Mutating a nanobody against a jacalin-related lectin

The starting design is a 121-residue nanobody that sits across strands and adjoining loops of jacalin-related lectin 9-like, from Caryophyllales.

Target, possibly one domain of the protein: MLKVGPFPSPNRVYSTNNKEGMEIVVWDEKKEKGKLAQMFISYDSQCINSLAFQYIEGDQFTLSPIFGSQNLDAPNFETVTFMDGSDNEYYITRVSGSHGIIDNQKARGLKTLTIETNEKTYGPFGYPYSDTNFNISLGFGDQFGGFHGTASSDIIKSIGVGR

Starting nanobody: QVQLVESGGGLVQAGGSLRLSCAASGFTGLVITMAWYRQAPGKEREWVAAIFVLTNTTRYADSVKGRFTISRDNAKNTVYLQMNSLKPEDTAVYYCNVQSFGRLRQSSNYWGQGTQVTVSA

In silico complex, binder last:
């Protein structure tokens, strides 16, 4: 599996404003966990606060942990569903967004996220005024091999995809 | 404390119908998926149908498509399984399943105790 990212790169995840001892969680949600059914995104006006994923593994649904903020009362919470209730399945063709210094966190992280599929575009989620500064094109067909990235207890710090 | 209570099982002739209910209570977080599974004697538990609660999207196992319908009461955490055109091979204990996110960074997976469905030839 070829990985793209994460964005920002690992060297930039540990900003000069990080508090000593802050725990950075690394995740790698590989395709081997089954088909990605849903993705859950919480965000505010400054950044992406949390991500979680639901898979179909064999004949069962499985939820990942919540990566990032555990505050379910975040101002915005959105669900991306890769199935529409018929036998049609959506597949991801592009993941894009912006990263940088998040003013109210005094830390570097994921500010904006957009998920494009063969049928529909979800987002942009997060900070509305950043120019896109990463863009991962998977092209036509189901080339998506899972999400990976990093988070603190408050925010998503980086995101990437496998192919 | 989370509780799942199934009801509506019983004995029915082939070609008949039953409606199962699962009342879910005690949740303090965000309910993500409500589903039905079944287990016949000597077999592994298998998935039957699911609702993705936040999008109200449904999915079915191939063996039940067109015969079973999953639904829920939006005002309550209650899920239903309408089973039509029942066959003897649908005989099983039917289990309700709920997946949720709790307040403690944990995903949770809850099961009911099951309700027997018996379909006679």
């Amino acid at each position: 599996m070829l990985k793209v990212g994460p964005f920002p790169s690992p060297n930039r995840v540990y900003s000069t404003n990080n508090k000593e001892g802050m725990e950075i969680v690394v995740w790698d949600e590989k395709k081997e966990k089954g088909k990605l059914a849903q993705m859950f995104i919480s965000y505010d006006s400054q950044c992406i606060n949390s991500l979680a994923f639901q898979y179909i593994e064999g004949d069962q649904f499985t939820l990942s942990p919540i990566f990032g903020s555990q505050n379910l009362d975040a101002p915005n919470f959105e669900t991306v569903t890769f199935m529409d209730g018929s036998d049609n399945e959506y597949y991801i063709t592009r993941v894009s967004g912006s990263h940088g210094i998040i003013d109210n966190q005094k830390a570097r992280g994921l500010k904006t996220l957009t998920i494009e599929t063969n049928e529909k575009t979800y987002g942009p989620f997060g900070y509305p005024y950043s120019d896109t500064n990463f863009n991962i094109s998977l092209g036509f067909g189901d080339q998506f091999g899972g999400f990976h990235g990093t988070a603190s207890s408050d925010i998503i710090k980086s995101i990437g995809v496998g192919r | 404390q989370v509780q799942l209570v199934e009801s509506g099982g019983g004995l029915v002739q082939a070609g008949g119908s039953l409606r199962l209910s699962c009342a879910a209570s005690g949740f303090t977080g965000l309910v993500i998926t409500m589903a039905w599974y079944r287990q016949a004697p000597g077999k592994e538990r298998e998935w039957v149908a699911a609702i993705f609660v936040l999008t109200n999207t449904t999915r079915y196992a191939d063996s039940v498509k067109g015969r079973f319908t999953i639904s829920r009461d939006n005002a309550k955490n209650t899920v239903y399984l309408q089973m039509n055109s029942l066959k003897p091979e649908d005989t099983a204990v039917y289990y309700c399943n709920v997946q949720s996110f709790g307040r403690l960074r944990q995903s949770s997976n809850y099961w009911g105790q099951g309700t027997q469905v018996t379909v006679s030839a």

All three CDRs and some framework residues meet the target, chiefly around its hydrophobic F40, F61 and L63. Numbering is sequential along each chain, and mutated positions are always the nanobody's. Structures and binding outcomes alike are computed, not measured. The parent sequence means the best design so far.

1. R to F at position 105 and S to A at 107. R105 touches target Q70 and hydrogen-bonds to it through its backbone; S107 touches target L63. Estimated affinity is close to the parent sequence's, so neither is kept. F105 loses the bond but contacts target I66, Q70 and L72, perhaps an even trade, while A107 still reaches L63.

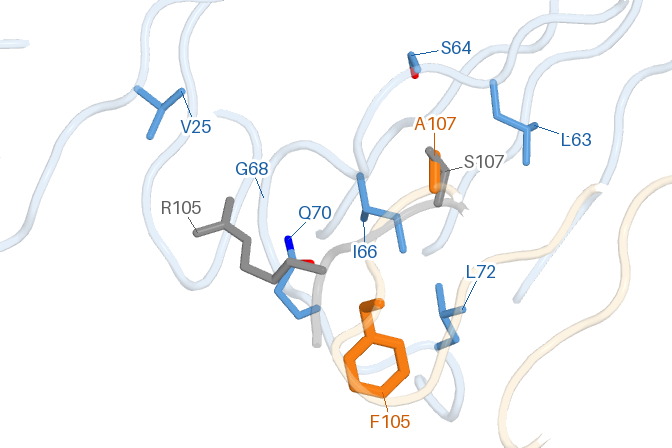
R to F at 105 and S to A at 107 (old gray, new orange), with target L63, I66, Q70 and L72 in blue. The close-ups each come from a single predicted structure, whose polar contacts are dashed; the text goes by what most predictions agree on, which may be fewer bonds.

2. F to I at position 52, a CDR2 ring lying against target Q38, F61, T81 and M83. Afterward, predicted affinity is about the same, and F52 stays. Isoleucine reaches only Q38 and F61, but new contacts, including nanobody T33 with target F61, may compensate.

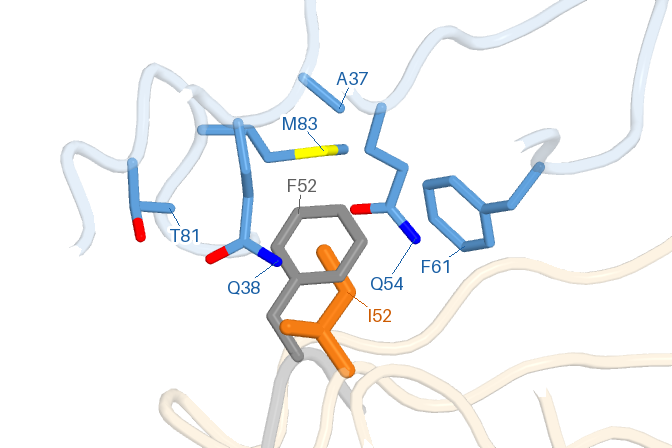
F to I at 52, beside target Q38, F61, T81 and M83.

3. F to E at position 52, facing those same target residues. Predicted affinity turns out far lower. No reliable binding pose emerges; burying a charge against target F61 is probably costly.

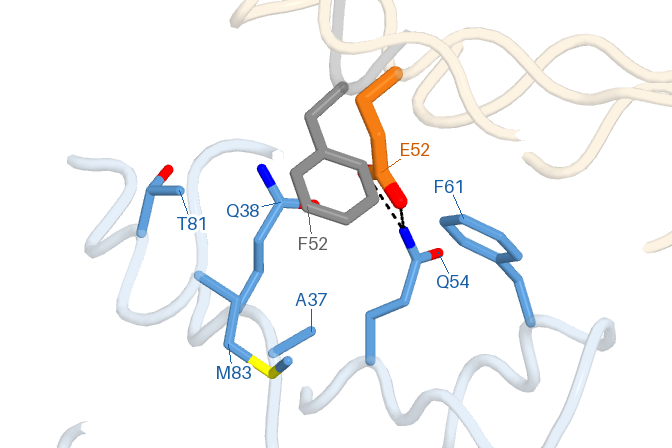
F to E at 52, near target Q38, F61 and M83.

4. L to V at position 30 and Q to W at 99. L30 touches target F77; Q99 lies against target F61 and L63, hydrogen-bonding to Q54 and the F61 backbone. This mutant's estimated affinity is far below the parent sequence's. Its placement is uncertain, though tryptophan may be too bulky here.

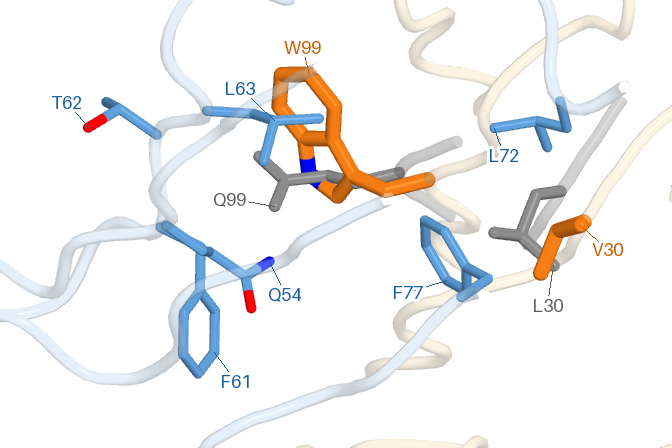
L to V at 30 and Q to W at 99, with target F61, L63 and F77.

5. F to I at position 101 and R to G at 105. F101 nestles among target F40, A52, L63 and I66, while R105 meets target Q70. With both mutations, predicted affinity is much lower, and no convincing complex forms. Losing the ring may leave that hydrophobic patch underfilled.

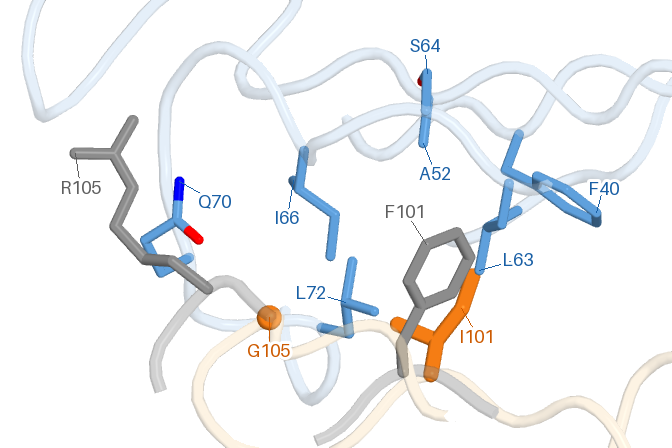
F to I at 101 and R to G at 105, with target F40, I66 and Q70.

6. R to H at position 105, beside target Q70. Computed affinity comes out essentially unchanged, so the parent sequence stands. Histidine touches Q70 without the hydrogen bond, possibly offset by a new one from nanobody S107 to target L63's backbone.

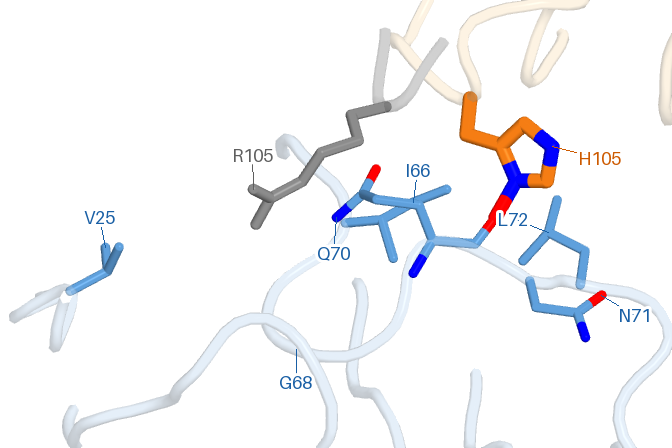
R to H at 105, near target I66 and Q70.

7. Q to M at position 99, F to Q at 101 and R to L at 105, whose target contacts include F61, F40 and Q70 respectively. Estimated affinity falls far below the parent sequence's. There is no dependable pose, but polar glutamine plausibly suits the patch around 101 poorly.

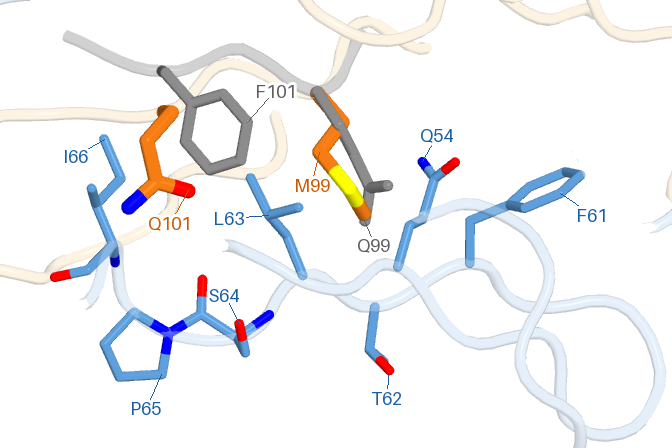
Q to M at 99 and F to Q at 101, with target F61, L63 and I66.

8. N to D at position 56, which has no stable target contact, and R to G at 105, against target Q70. After these mutations, predicted affinity is higher, making this the parent sequence. The G105 backbone hydrogen-bonds to target Q70 and now I66's backbone, and nanobody S107 bonds to target L63's backbone. Glycine's flexibility may help CDR3 settle, although D56, still without steady contacts, could contribute indirectly.

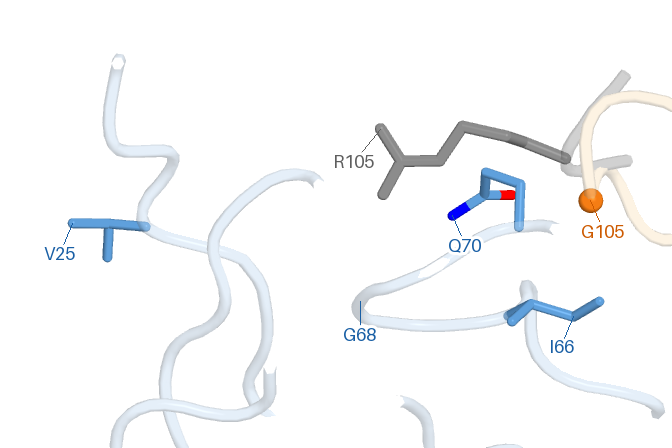
R to G at 105, beside target I66, G68 and Q70.

9. L to W at position 30, T to S at 55 and G to Y at 105. L30 touches target F77, T55 touches target T79, and G105 makes those backbone bonds. Predicted affinity turns out lower. W30 adds packing and a hydrogen bond with target L72, but S55 only grazes the target and Y105 merely rests against Q70. The losses may together outweigh the gain.

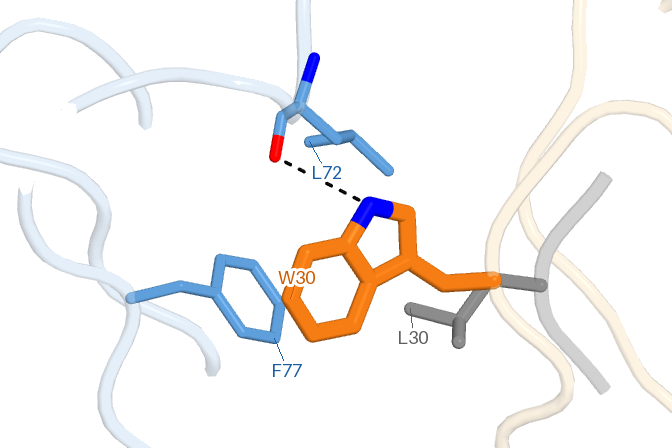
L to W at 30, with target L72 and F77.

10. T to I at position 58, which grazes target G85, and G to F at 105, bonded to target I66 and Q70. Estimated affinity is near the parent sequence's, and neither is kept. I58 remains peripheral, while F105 trades the bonds for packing against target Q70 and N71. A new backbone bond between nanobody W47 and target D59 may help compensate.

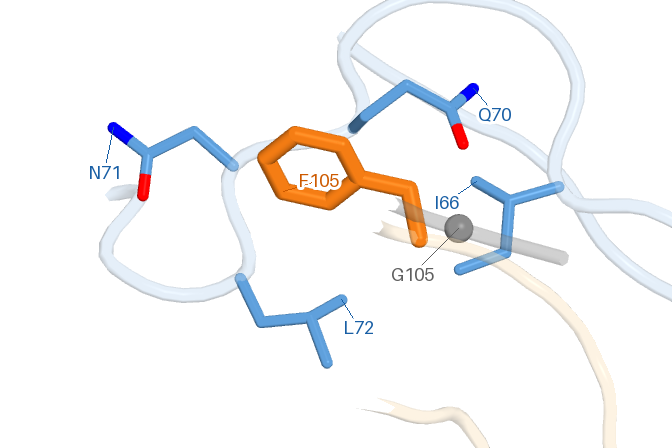
G to F at 105, near target I66, Q70 and N71.

11. F to W at position 52, against target Q38, F61 and T81, and G to D at the backbone-bonded 105. With this pair, predicted affinity is far lower. W52 hydrogen-bonds to target Q54 but loses T81, D105 has no stable contact, and nanobody L54 leaves target F40. Either extra bulk or the new charge could be responsible.

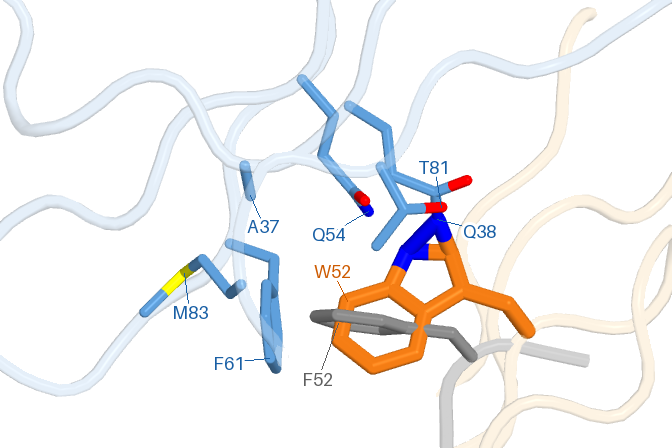
F to W at 52, beside target Q38, Q54 and F61.

12. T to A at position 33, F to L at 52 and S to T at 107. T33 hydrogen-bonds to target Q54, F52 covers target F61, and S107 bonds to target L63. Computed affinity ends up far lower, without a trustworthy pose. Alanine lacks threonine's hydrogen-bonding hydroxyl, one of several possible causes.

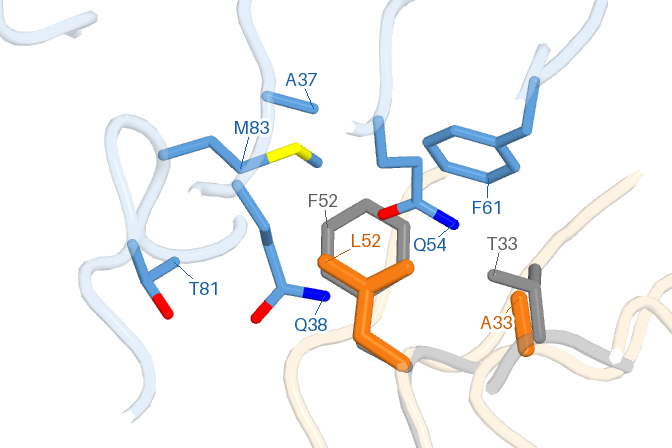
T to A at 33 and F to L at 52, with target Q54 and F61.

13. L to G at position 30, T to N at 57 and S to T at 107. The old residues meet target F77, M83 (faintly) and L63 respectively. Estimated affinity is far below the parent sequence's. The complex is too uncertain for contacts to explain why, though T107 is shared with the previous mutant.

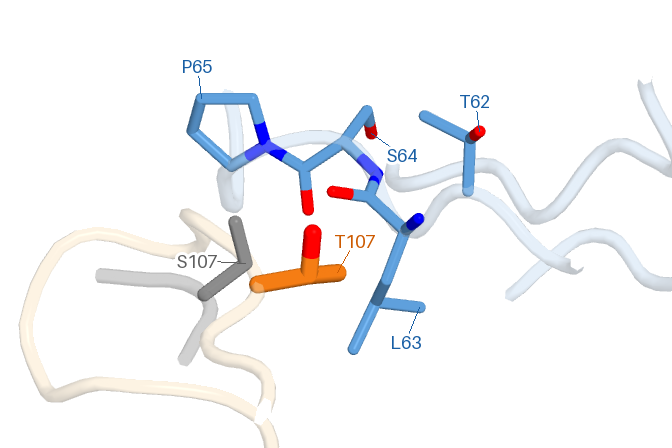
S to T at 107, overlaid on the parent sequence's pose, near target L63 and P65.

14. Q to L at position 99, where glutamine lies against target F61 and L63 and bonds to Q54 and the F61 backbone. After the swap, predicted affinity is higher, and L99 joins the parent sequence. Leucine keeps the packing without either bond, and nanobody G105 and S107 each lose a bond too. Apparently a nonpolar side chain suits this spot well enough to outweigh that, perhaps helped by a new salt bridge from nanobody R59 to target D87.

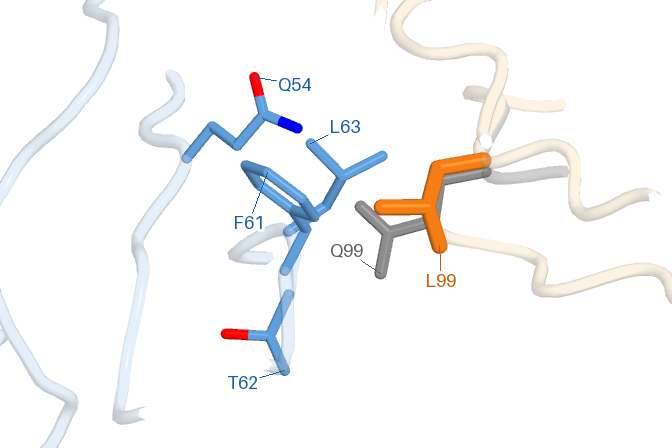
Q to L at 99, with target Q54, F61 and L63.

15. L to F at position 54, against target F40 and F77, and L to Y at 99, against target F61 and L63. Predicted affinity turns out much lower. Y99 keeps both partners, F54 exchanges target F40 for T79, and the salt bridge to target D87 disappears. The rings may be too large to seat well.

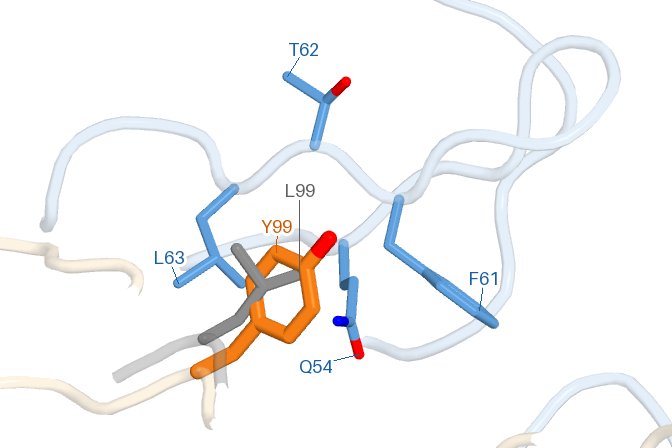
L to Y at 99, beside target F61 and L63.

16. I to K at position 32, F to I at 52 and R to A at 59. I32 touches target F40 and L63, F52 covers target F61, and R59 pairs with target D87. Estimated affinity is far below the parent sequence's, with no reliable pose. Since I52 alone is tolerated in mutant 2, a buried lysine or the missing arginine is the likelier cause.

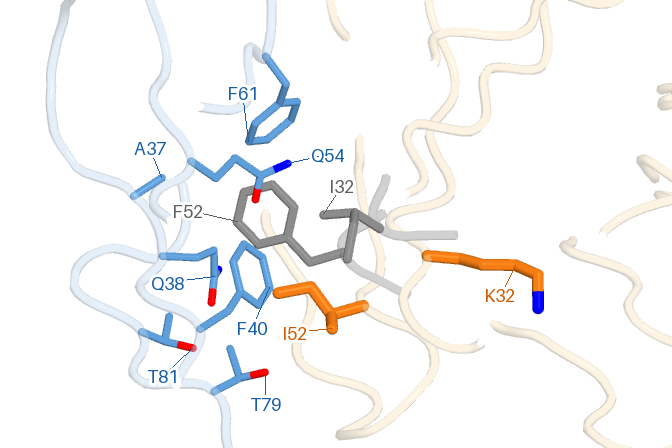
I to K at 32 and F to I at 52, with target Q38, F40 and F61.

17. T to S at position 33, F to V at 101 and G to Y at 105. T33 bonds to target Q54, F101 fills the patch by target F40, and G105 now only brushes target I66 and Q70. Afterward, predicted affinity is far lower and the placement unclear. Valine may be too small at 101, though its effect is not isolated.

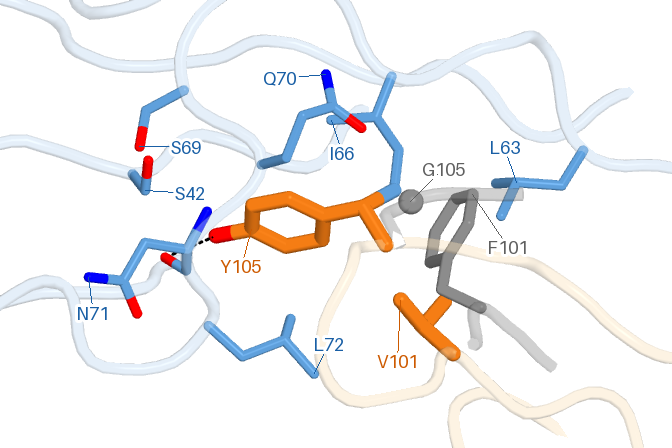
F to V at 101 and G to Y at 105, with target L63, I66 and Q70.

18. T to I at position 57, S to A at 107 and S to N at 108. T57 touches target D84, S107 touches target L63, and S108 has no steady partner. Predicted affinity turns out higher, and all three are kept. I57 adds target T81, A107 keeps L63, N108 stays free, and nanobody G105 regains its bond to target Q70, while Y37 loses one to target D59. Extra packing at 57 is plausible as the reason, but unproven.

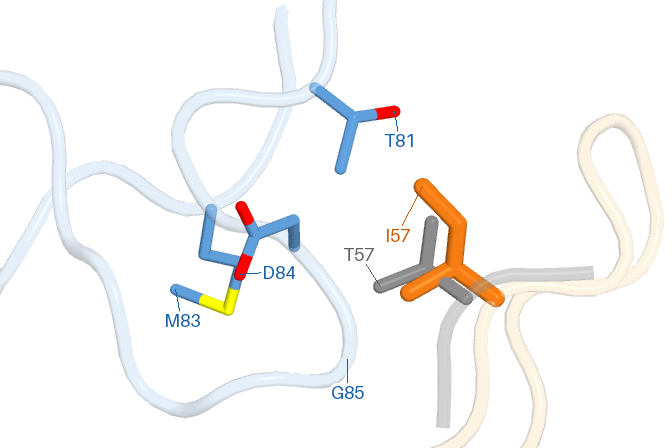
T to I at 57, near target T81, M83 and D84.

Mutant 18 is the best overall. It carries D56, I57, L99, G105, A107 and N108, and is predicted to bind far better than the start, with a confidently modelled interface.

Final sequence: QVQLVESGGGLVQAGGSLRLSCAASGFTGLVITMAWYRQAPGKEREWVAAIFVLTDITRYADSVKGRFTISRDNAKNTVYLQMNSLKPEDTAVYYCNVLSFGRLGQANNYWGQGTQVTVSA

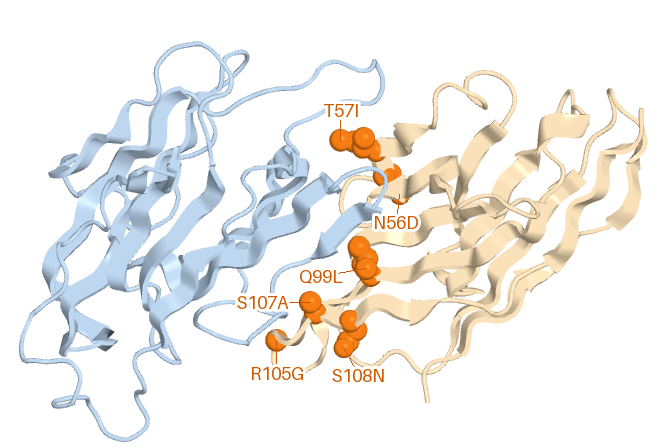
The final complex, with the target pale blue, the nanobody pale orange and changed side chains as orange spheres.

The predictions favor a binder that covers target F40, F61, L63 and F77 with well-sized hydrophobic side chains, here L30, I32, F52, L54, L99 and F101. The cleanest evidence is that leucine beats glutamine at 99, and that 52 accepts isoleucine but not glutamate. Around this core, the favored design has T33 bonding to target Q54, R59 and K65 pairing with target E89 and D87, and I57 against target T81. Position 105 is fairly permissive, with glycine offering backbone bonds, and 107 accepts serine or alanine.

Avoid charges in the hydrophobic core. Be wary, too, of aromatic rings at 99, smaller residues at 30, 33 or 101, and threonine at 107, although those warnings all come from mutants with several changes at once.